Engineer: The target is a ferric uptake regulator family protein from Dyadobacter, possibly just one domain: MSIEEQILLYFDENNLRRSSKKILVAKYLTAYQTEVAAETLWIMIRQKRMNISIASVYQALKWLVDLGYATKILKGRKTLYQIKETTPLSN

The starting binder is a 94-residue minibinder: SLLREEVFAAMSQIFEVINAQGDDEDVRERQLDIIFSLLYEALRSESAEEKREIIEEAKEKVRRYVKNEDAREIILTYLDNLLGVVDEEEAAAQ

Computed backbone of the complex, before any changes:
């Protein structure tokens, strides 16, 4: 099950409205494959969509980390994010 | 540039401070939108004077919209550091 599919299931199972911003950020983070700064991801998204704020990107990244879908990586003063592969642990 | 690196570092730091306040997500997102839009605008502006003016506007928005006193003071310190970076960049160009 892809991370996008897991996120859609999470919204359904918790009776939450789907967030297009969170799904969009997860999609672009997944496509990047390697660690990336929030601002870099935001620039990439804006080139394609134009309707997401940098604040929304930060909020979505935090949400992905909190749920275990992404990892926060500290490199000096930079904060980077990376999508996790499918987790081998229980879903 | 030095200012670009410092602006994005400050955004990450400000995000952590705003996120710690315990307000709901919509409130936090609006605060961040106000601050980050201005910081990115400052980065894109052409002159040191324009950059300072925009960063001072960001400080005024923080005073108005960030109600938690501890968070407000910390964020204002980060913004003051950015003003120092603008001054350093200007001096180095002369």
């Amino acid at each position: 099950m892809s991370i996008e599919e897991q996120i859609l299931l999470y919204f359904d199972e918790n009776n939450l409205r789907r967030s297009s911003k969170k799904i969009l950020v997860a999609k672009y983070l997944t496509a990047y494959q390697t660690e990336v700064a929030a601002e870099t991801l935001w620039i990439m998204i804006r080139q394609k969509r134009m309707n997401i704020s940098i604040a929304s990107v930060y909020q979505a990244l935090k949400w992905l980390v909190d749920l275990g879908y992404a990892t926060k990586i500290l490199k000096g003063r930079k904060t980077l994010y990376q999508i996790k592969e499918t987790t081998p642990l229980s879903n | 540039s030095l200012l670009r690196e410092e602006v994005f570092a400050a955004m990450s730091q400000i995000f952590e401070v705003i996120n710690a306040q315990g307000d709901d997500e919509d409130v936090r997102e609006r605060q961040l939108d106000i601050i980050f839009s201005l910081l990115y605008e400052a980065l894109r502006s052409e002159s040191a004077e324009e950059k300072r003016e925009i960063i001072e506007e960001a400080k005024e928005k923080v005073r108005r919209y960030v109600k938690n006193e501890d968070a407000r003071e910390i964020i204002l310190t980060y913004l003051d550091n950015l003003l120092g970076v603008v001054d350093e960049e200007e001096a180095a160009a002369q």

Where do they meet?

Analyst: Binder helices 1 and 2 cover a largely helical target surface. I54, A55 and Y58 offer nonpolar contact, with E39, W42 and Q59 nearby, and K21, K22, K62, K72 and R77 supply positive charge. All structures and binding changes here come from a model's assessment of each interface, not from measurement.

Engineer: The starting binder is our reference until a design improves on it. What about E29Y? The glutamate pairs with target K21 and hydrogen-bonds to S56.

Analyst: The swap is predicted to be tolerated, with no real gain, so the reference stands. Tyrosine hydrogen-bonds to target S53 and lies against A55, S56 and Q59. That may offset losing its salt bridge, along with binder E25's bridge and D33's hydrogen bond.

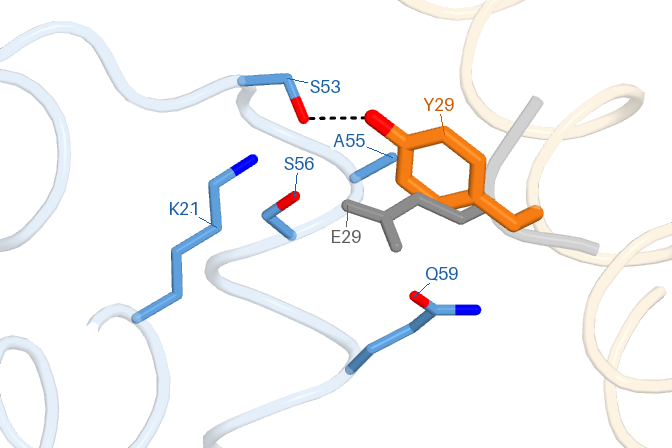
E29Y near target K21, S53, A55, S56 and Q59, with the old side chain gray, the new one orange and target residues blue. Each close-up shows one of several predicted models, with close polar atoms joined by dashes; only those that persist from model to model count as bonds in the text.

Engineer: Binder F8 rests against target E39. What does F8M do?

Analyst: Predicted affinity falls. Methionine still touches E39, and binder R4 and A9 gain contacts with target E39 and R77. Perhaps a flexible chain fills the space less well than a ring.

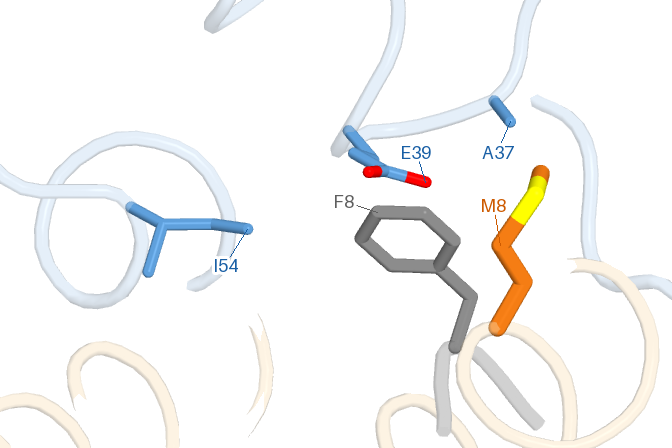
F8M beside target A37, E39 and I54.

Engineer: And E25Y, replacing a salt bridge to target K22?

Analyst: The calculation disfavors it. Tyrosine lies against target Q59 instead, which apparently cannot replace the charge pairing.

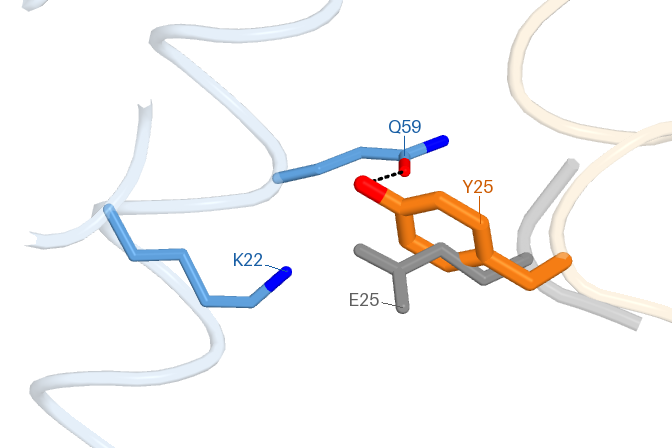
E25Y with target K22 and Q59.

Engineer: Binder S12 hydrogen-bonds to target T79. How does S12W fare?

Analyst: It is predicted to be severely damaging, and the model cannot place the binder reliably. Tryptophan is probably too bulky for this spot.

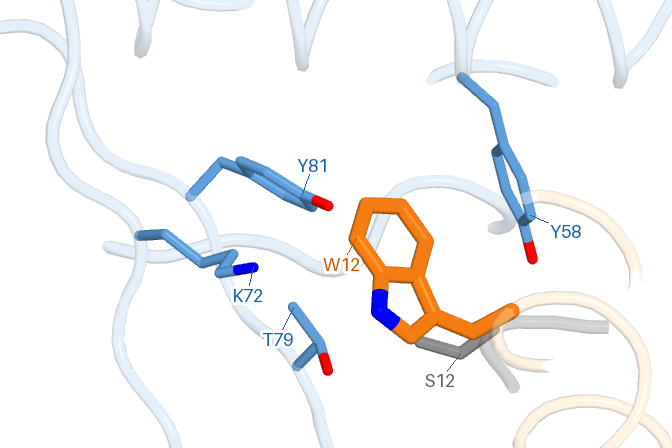
S12W among target Y58, K72, T79 and Y81.

Engineer: Binder Y40 leans on target W42. What about Y40F?

Analyst: It is predicted to weaken binding. The ring still meets W42, and binder A9 gains contact with target R77. The missing hydroxyl may matter, though the contacts don't show why.

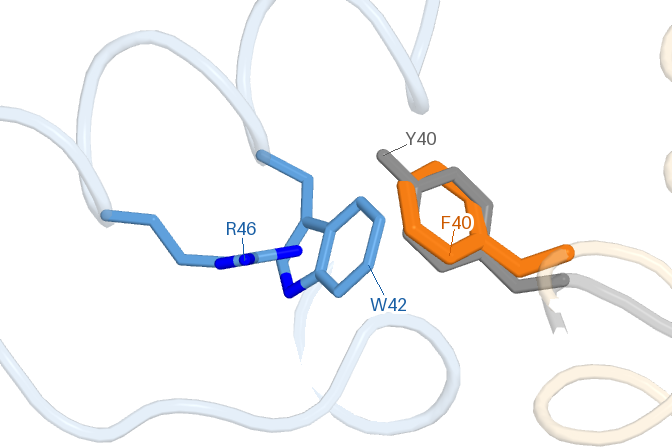
Y40F near target W42 and R46.

Engineer: And Y40H, against that same W42?

Analyst: Predicted affinity drops here too. Histidine keeps the contact, and binder M11 reaches target Y58. Evidently a ring alone is insufficient; tyrosine's length and hydroxyl may both count.

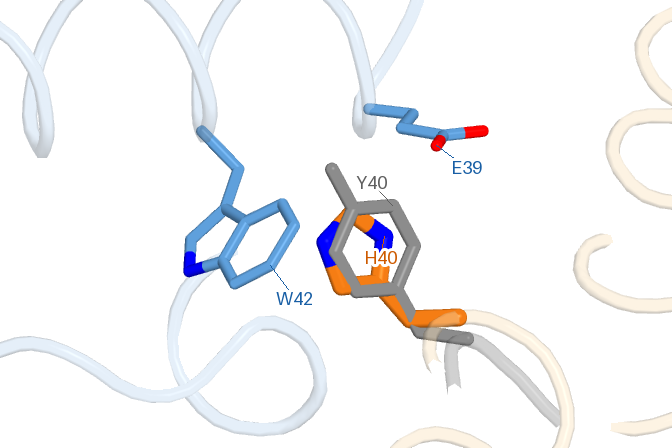
Y40H near target E39 and W42.

Engineer: What about E6K with F8W? E6 pairs with target R77, and F8 touches target E39.

Analyst: The pair is disfavored by the calculation. Lysine finds no lasting partner, while tryptophan hydrogen-bonds to target E39 and touches I54. Binder S12, E29 and D33 also gain contacts. Losing the salt bridge may outweigh all that, but neither swap is isolated.

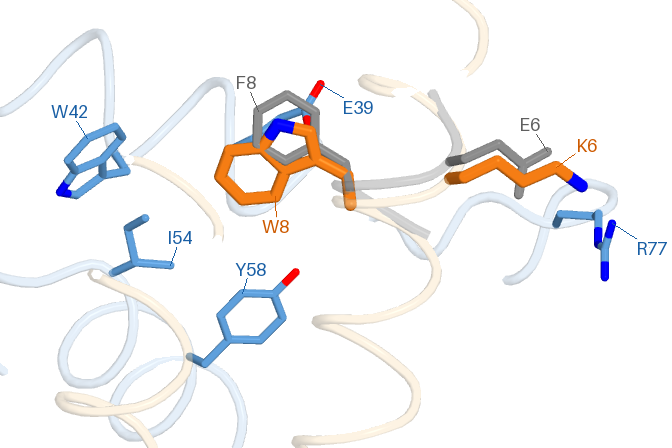
E6K and F8W with target E39, W42, I54, Y58 and R77.

Engineer: Binder A9 only grazes target R77. What does A9V do?

Analyst: Predicted affinity rises, and this design becomes the reference. Valine sits firmly against R77. Arginine has a hydrocarbon stretch below its charged tip, which a slightly larger nonpolar neighbor can plausibly cover.

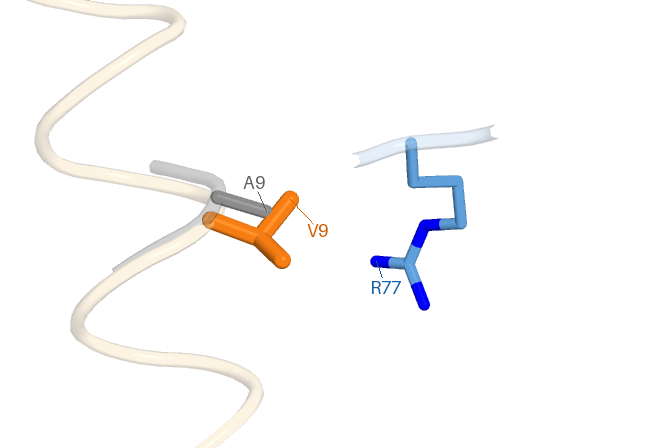
A9V beside target R77.

Engineer: In this reference, binder E29 hydrogen-bonds to target S56. How about E29L?

Analyst: Predicted affinity is essentially unchanged, so we keep glutamate. Leucine contacts target A55 and Q59, and binder M11 meets target Y58. As with tyrosine, added packing seems to balance lost polar contact.

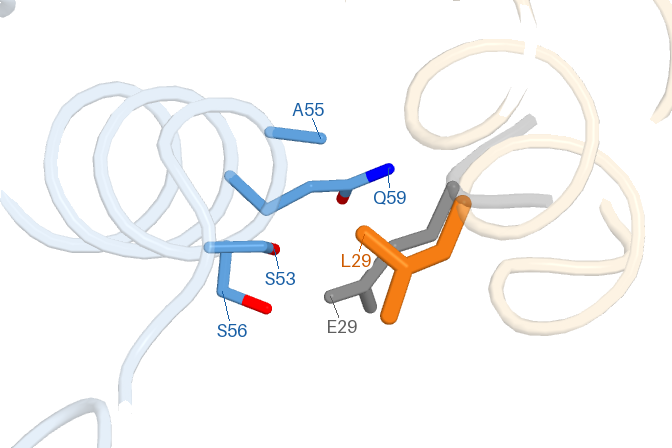
E29L near target S53, A55, S56 and Q59.

Engineer: What about F15L with R28A? F15 lies against target Y58, Q59 and K62, while R28 just brushes Q59.

Analyst: Together they are predicted to strengthen binding, and both enter the reference. Leucine keeps Y58 and K62, and alanine remains marginal to Q59. Binder M11 now meets target I54 and Y58, and binder N19 hydrogen-bonds to Q59, although binder S12 loses its hold on target Y58 and T79. Smaller side chains may let the helices settle differently, but the credit belongs to the pair.

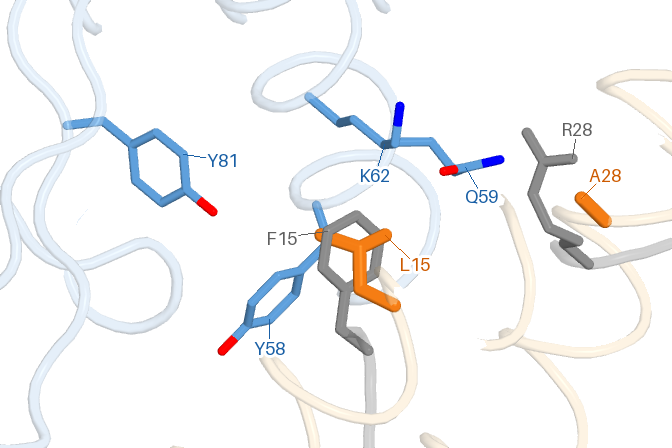
F15L and R28A with target Y58, Q59, K62 and Y81.

Engineer: That leaves binder S12 scarcely reaching target Y58 and T79. What does S12D do?

Analyst: The calculation favors it, making this the reference. Aspartate restores the T79 hydrogen bond, and binder Y40 gains packing and a hydrogen bond with target E39. A short carboxylate probably reaches the threonine better than serine, and may suit the positive surroundings.

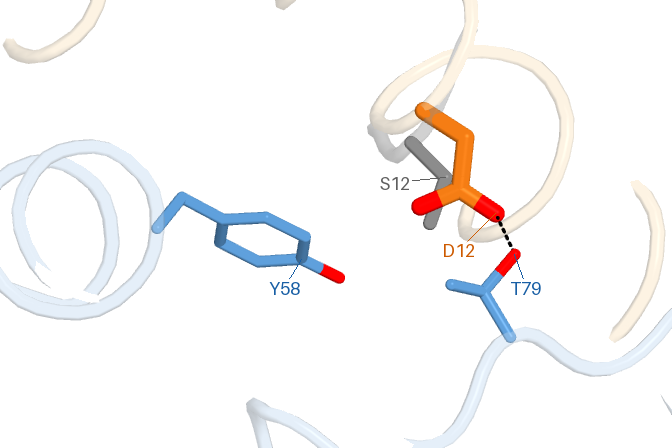
S12D beside target Y58 and T79.

Engineer: How about E16R with F36E? E16 bridges to target K62 and K72, and F36 covers target A55 and Y58.

Analyst: Predicted affinity falls steeply, and no dependable bound arrangement emerges. One swap points a positive charge toward lysines, and the other puts a charge on a nonpolar patch. Either could be responsible.

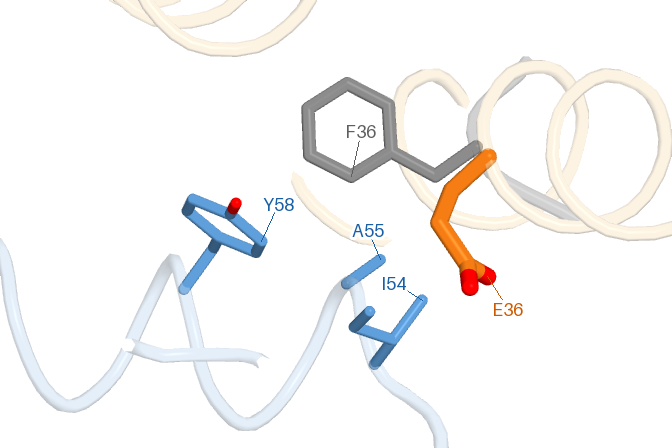
F36E laid onto the reference's pose, with target I54, A55 and Y58.

Engineer: And L15V with E16D? L15 touches target Y58 and K62, and E16 pairs with K62 and K72.

Analyst: This design is predicted to bind more weakly. Valine keeps only Y58, and aspartate only K72. Binder F8 and D12 gain packing, but Y40 loses target E39. Both shorter side chains let go of K62, suggesting that reach matters, though their effects can't be separated.

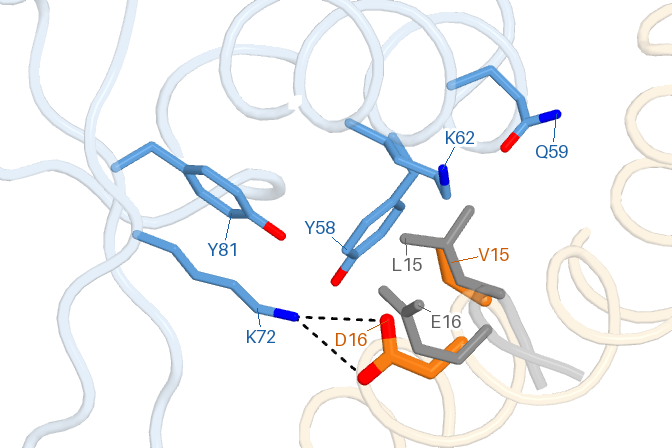
L15V and E16D with target Y58, Q59, K62, K72 and Y81.

Engineer: Binder D12 hydrogen-bonds to target T79. What about D12N?

Analyst: The calculation disfavors the amide. Asparagine rests against T79 and hydrogen-bonds to target Y81 instead, while binder Y40 gains target I54. Since the size is nearly identical, aspartate's charge or its bond to T79 likely makes the difference.

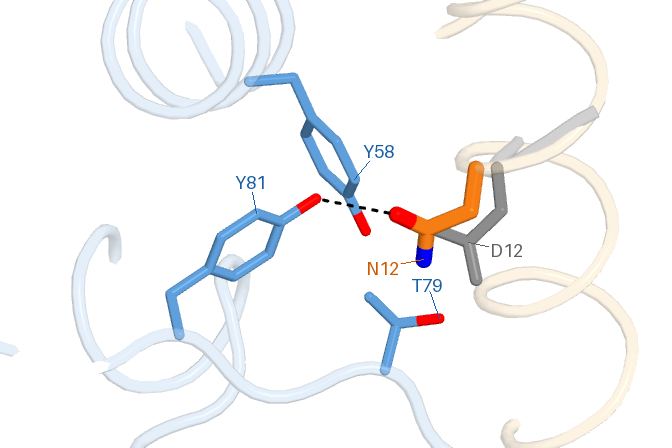
D12N among target Y58, T79 and Y81.

Engineer: What of E6R with N19W? E6 pairs with target R77, while N19 hydrogen-bonds to target Q59 and touches K62.

Analyst: They are predicted to weaken binding greatly. The new arginine lies against R77, bringing like charges together. Tryptophan touches Q59 and K62 without the hydrogen bond, and binder E29 loses packing with target S56 and Q59. Repulsion would fit the E6K design too, but tryptophan may share the blame.

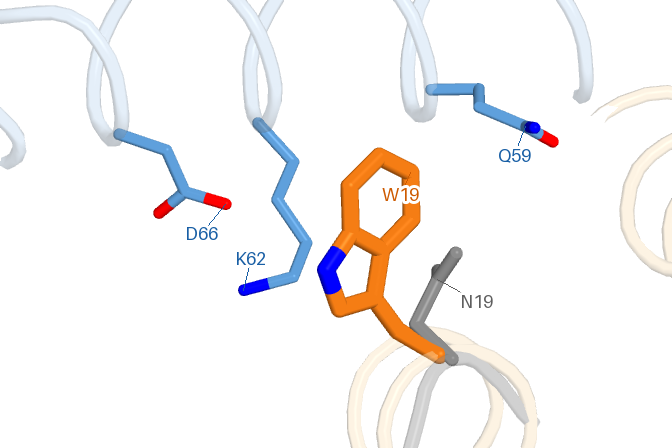
N19W near target Q59, K62 and D66.

Engineer: How does E16D fare with F36I? Those residues meet target K62 and K72, and A55 and Y58, respectively.

Analyst: The combination is predicted to be very damaging, leaving the binder's placement uncertain. E16D did less harm alongside L15V, so I suspect the lost ring contributes, but F36I isn't isolated.

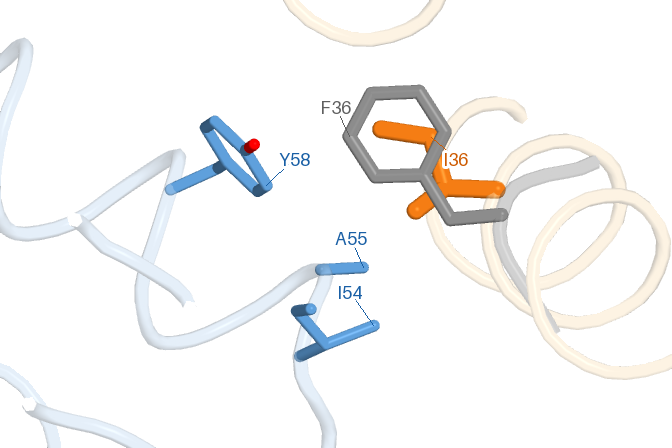
F36I near target I54, A55 and Y58.

Engineer: And F36Y alone, over target A55 and Y58?

Analyst: It is predicted to be tolerated, without enough change to replace the reference. Tyrosine keeps those contacts and adds target I54. Preserving the aromatic ring seems to preserve the fit.

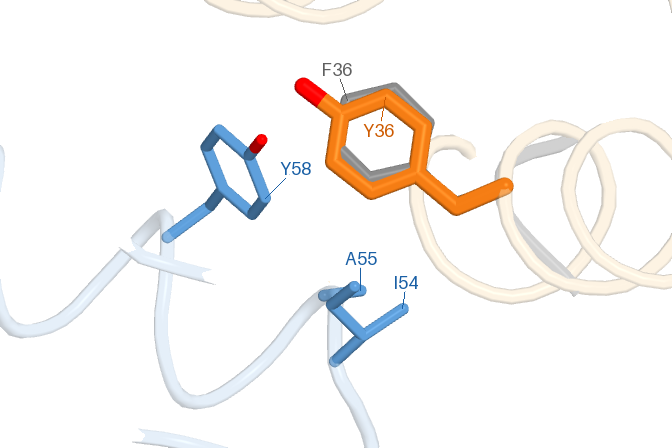
F36Y near target I54, A55 and Y58.

Engineer: Binder R4 forms a salt bridge with target E39 in the reference. What does R4E do?

Analyst: Predicted affinity declines. Glutamate makes no persistent target contact, and binder Y40 also loses its hold on E39. This acidic spot probably needs a positive partner.

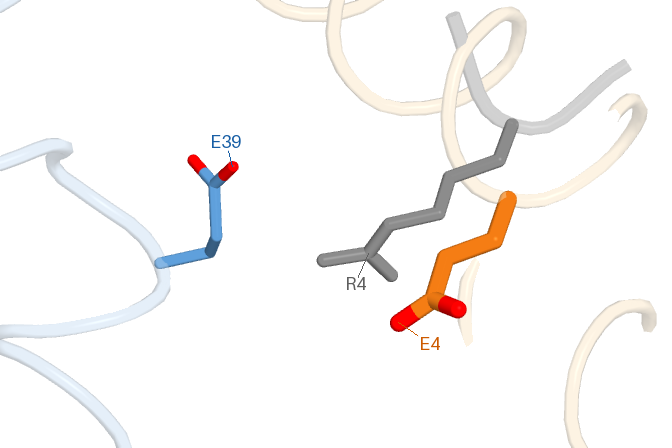
R4E beside target E39.

Engineer: What about E29R with L32F? E29 now pairs with target K21, hydrogen-bonds to S56 and touches Q59, which L32 also contacts.

Analyst: The calculation strongly disfavors the pair and yields no trustworthy complex. Position 29 accepted uncharged residues, but arginine may repel K21, or phenylalanine may crowd Q59.

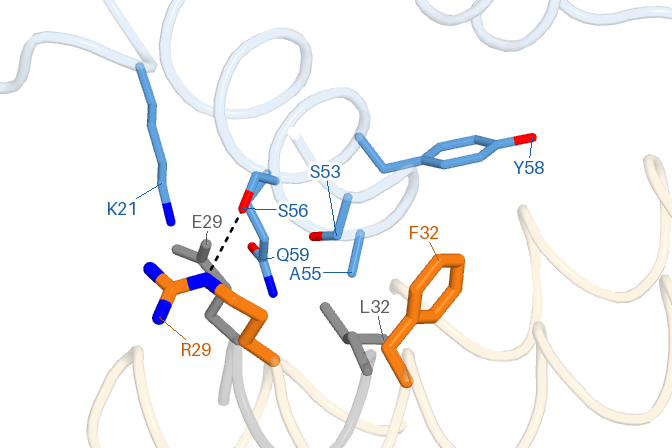
E29R and L32F with target K21, S53, A55, S56, Y58 and Q59.

Engineer: Which design comes out best overall?

Analyst: The one carrying A9V, S12D, F15L and R28A. It is predicted to bind far better than the start, with a confidently modelled interface: SLLREEVFVAMDQILEVINAQGDDEDVAERQLDIIFSLLYEALRSESAEEKREIIEEAKEKVRRYVKNEDAREIILTYLDNLLGVVDEEEAAAQ

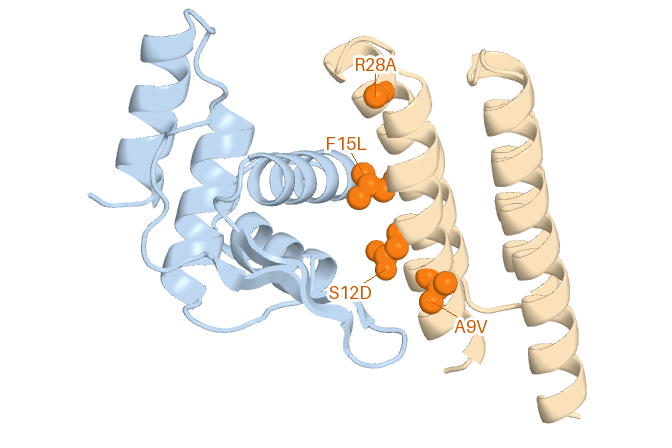
The whole final complex, with the target pale blue, the binder pale orange and side chains that differ from the start as orange spheres.

Engineer: So what does this target want from a binder?

Analyst: The predictions favor a nonpolar center bordered by matched charges. Binder M11, L15 and an aromatic residue at 36 cover the patch around target Y58, with leucine at 15 supported only together with alanine at 28. Valine at 9 suits target R77, phenylalanine at 8 suits E39, and tyrosine at 40 suits W42 and E39.

Around that center, they favor glutamates at binder positions 6, 16 and 25, facing target R77, K62 with K72, and K22. Aspartate at 12 serves target T79, and arginine at 4 answers target E39. Position 29 is more forgiving, accepting glutamate, tyrosine or leucine.

They argue against bulk at 12 and against reversing paired charges. Shortening 15 and 16, or removing the ring at 36, also looks risky, though that evidence comes from combined swaps.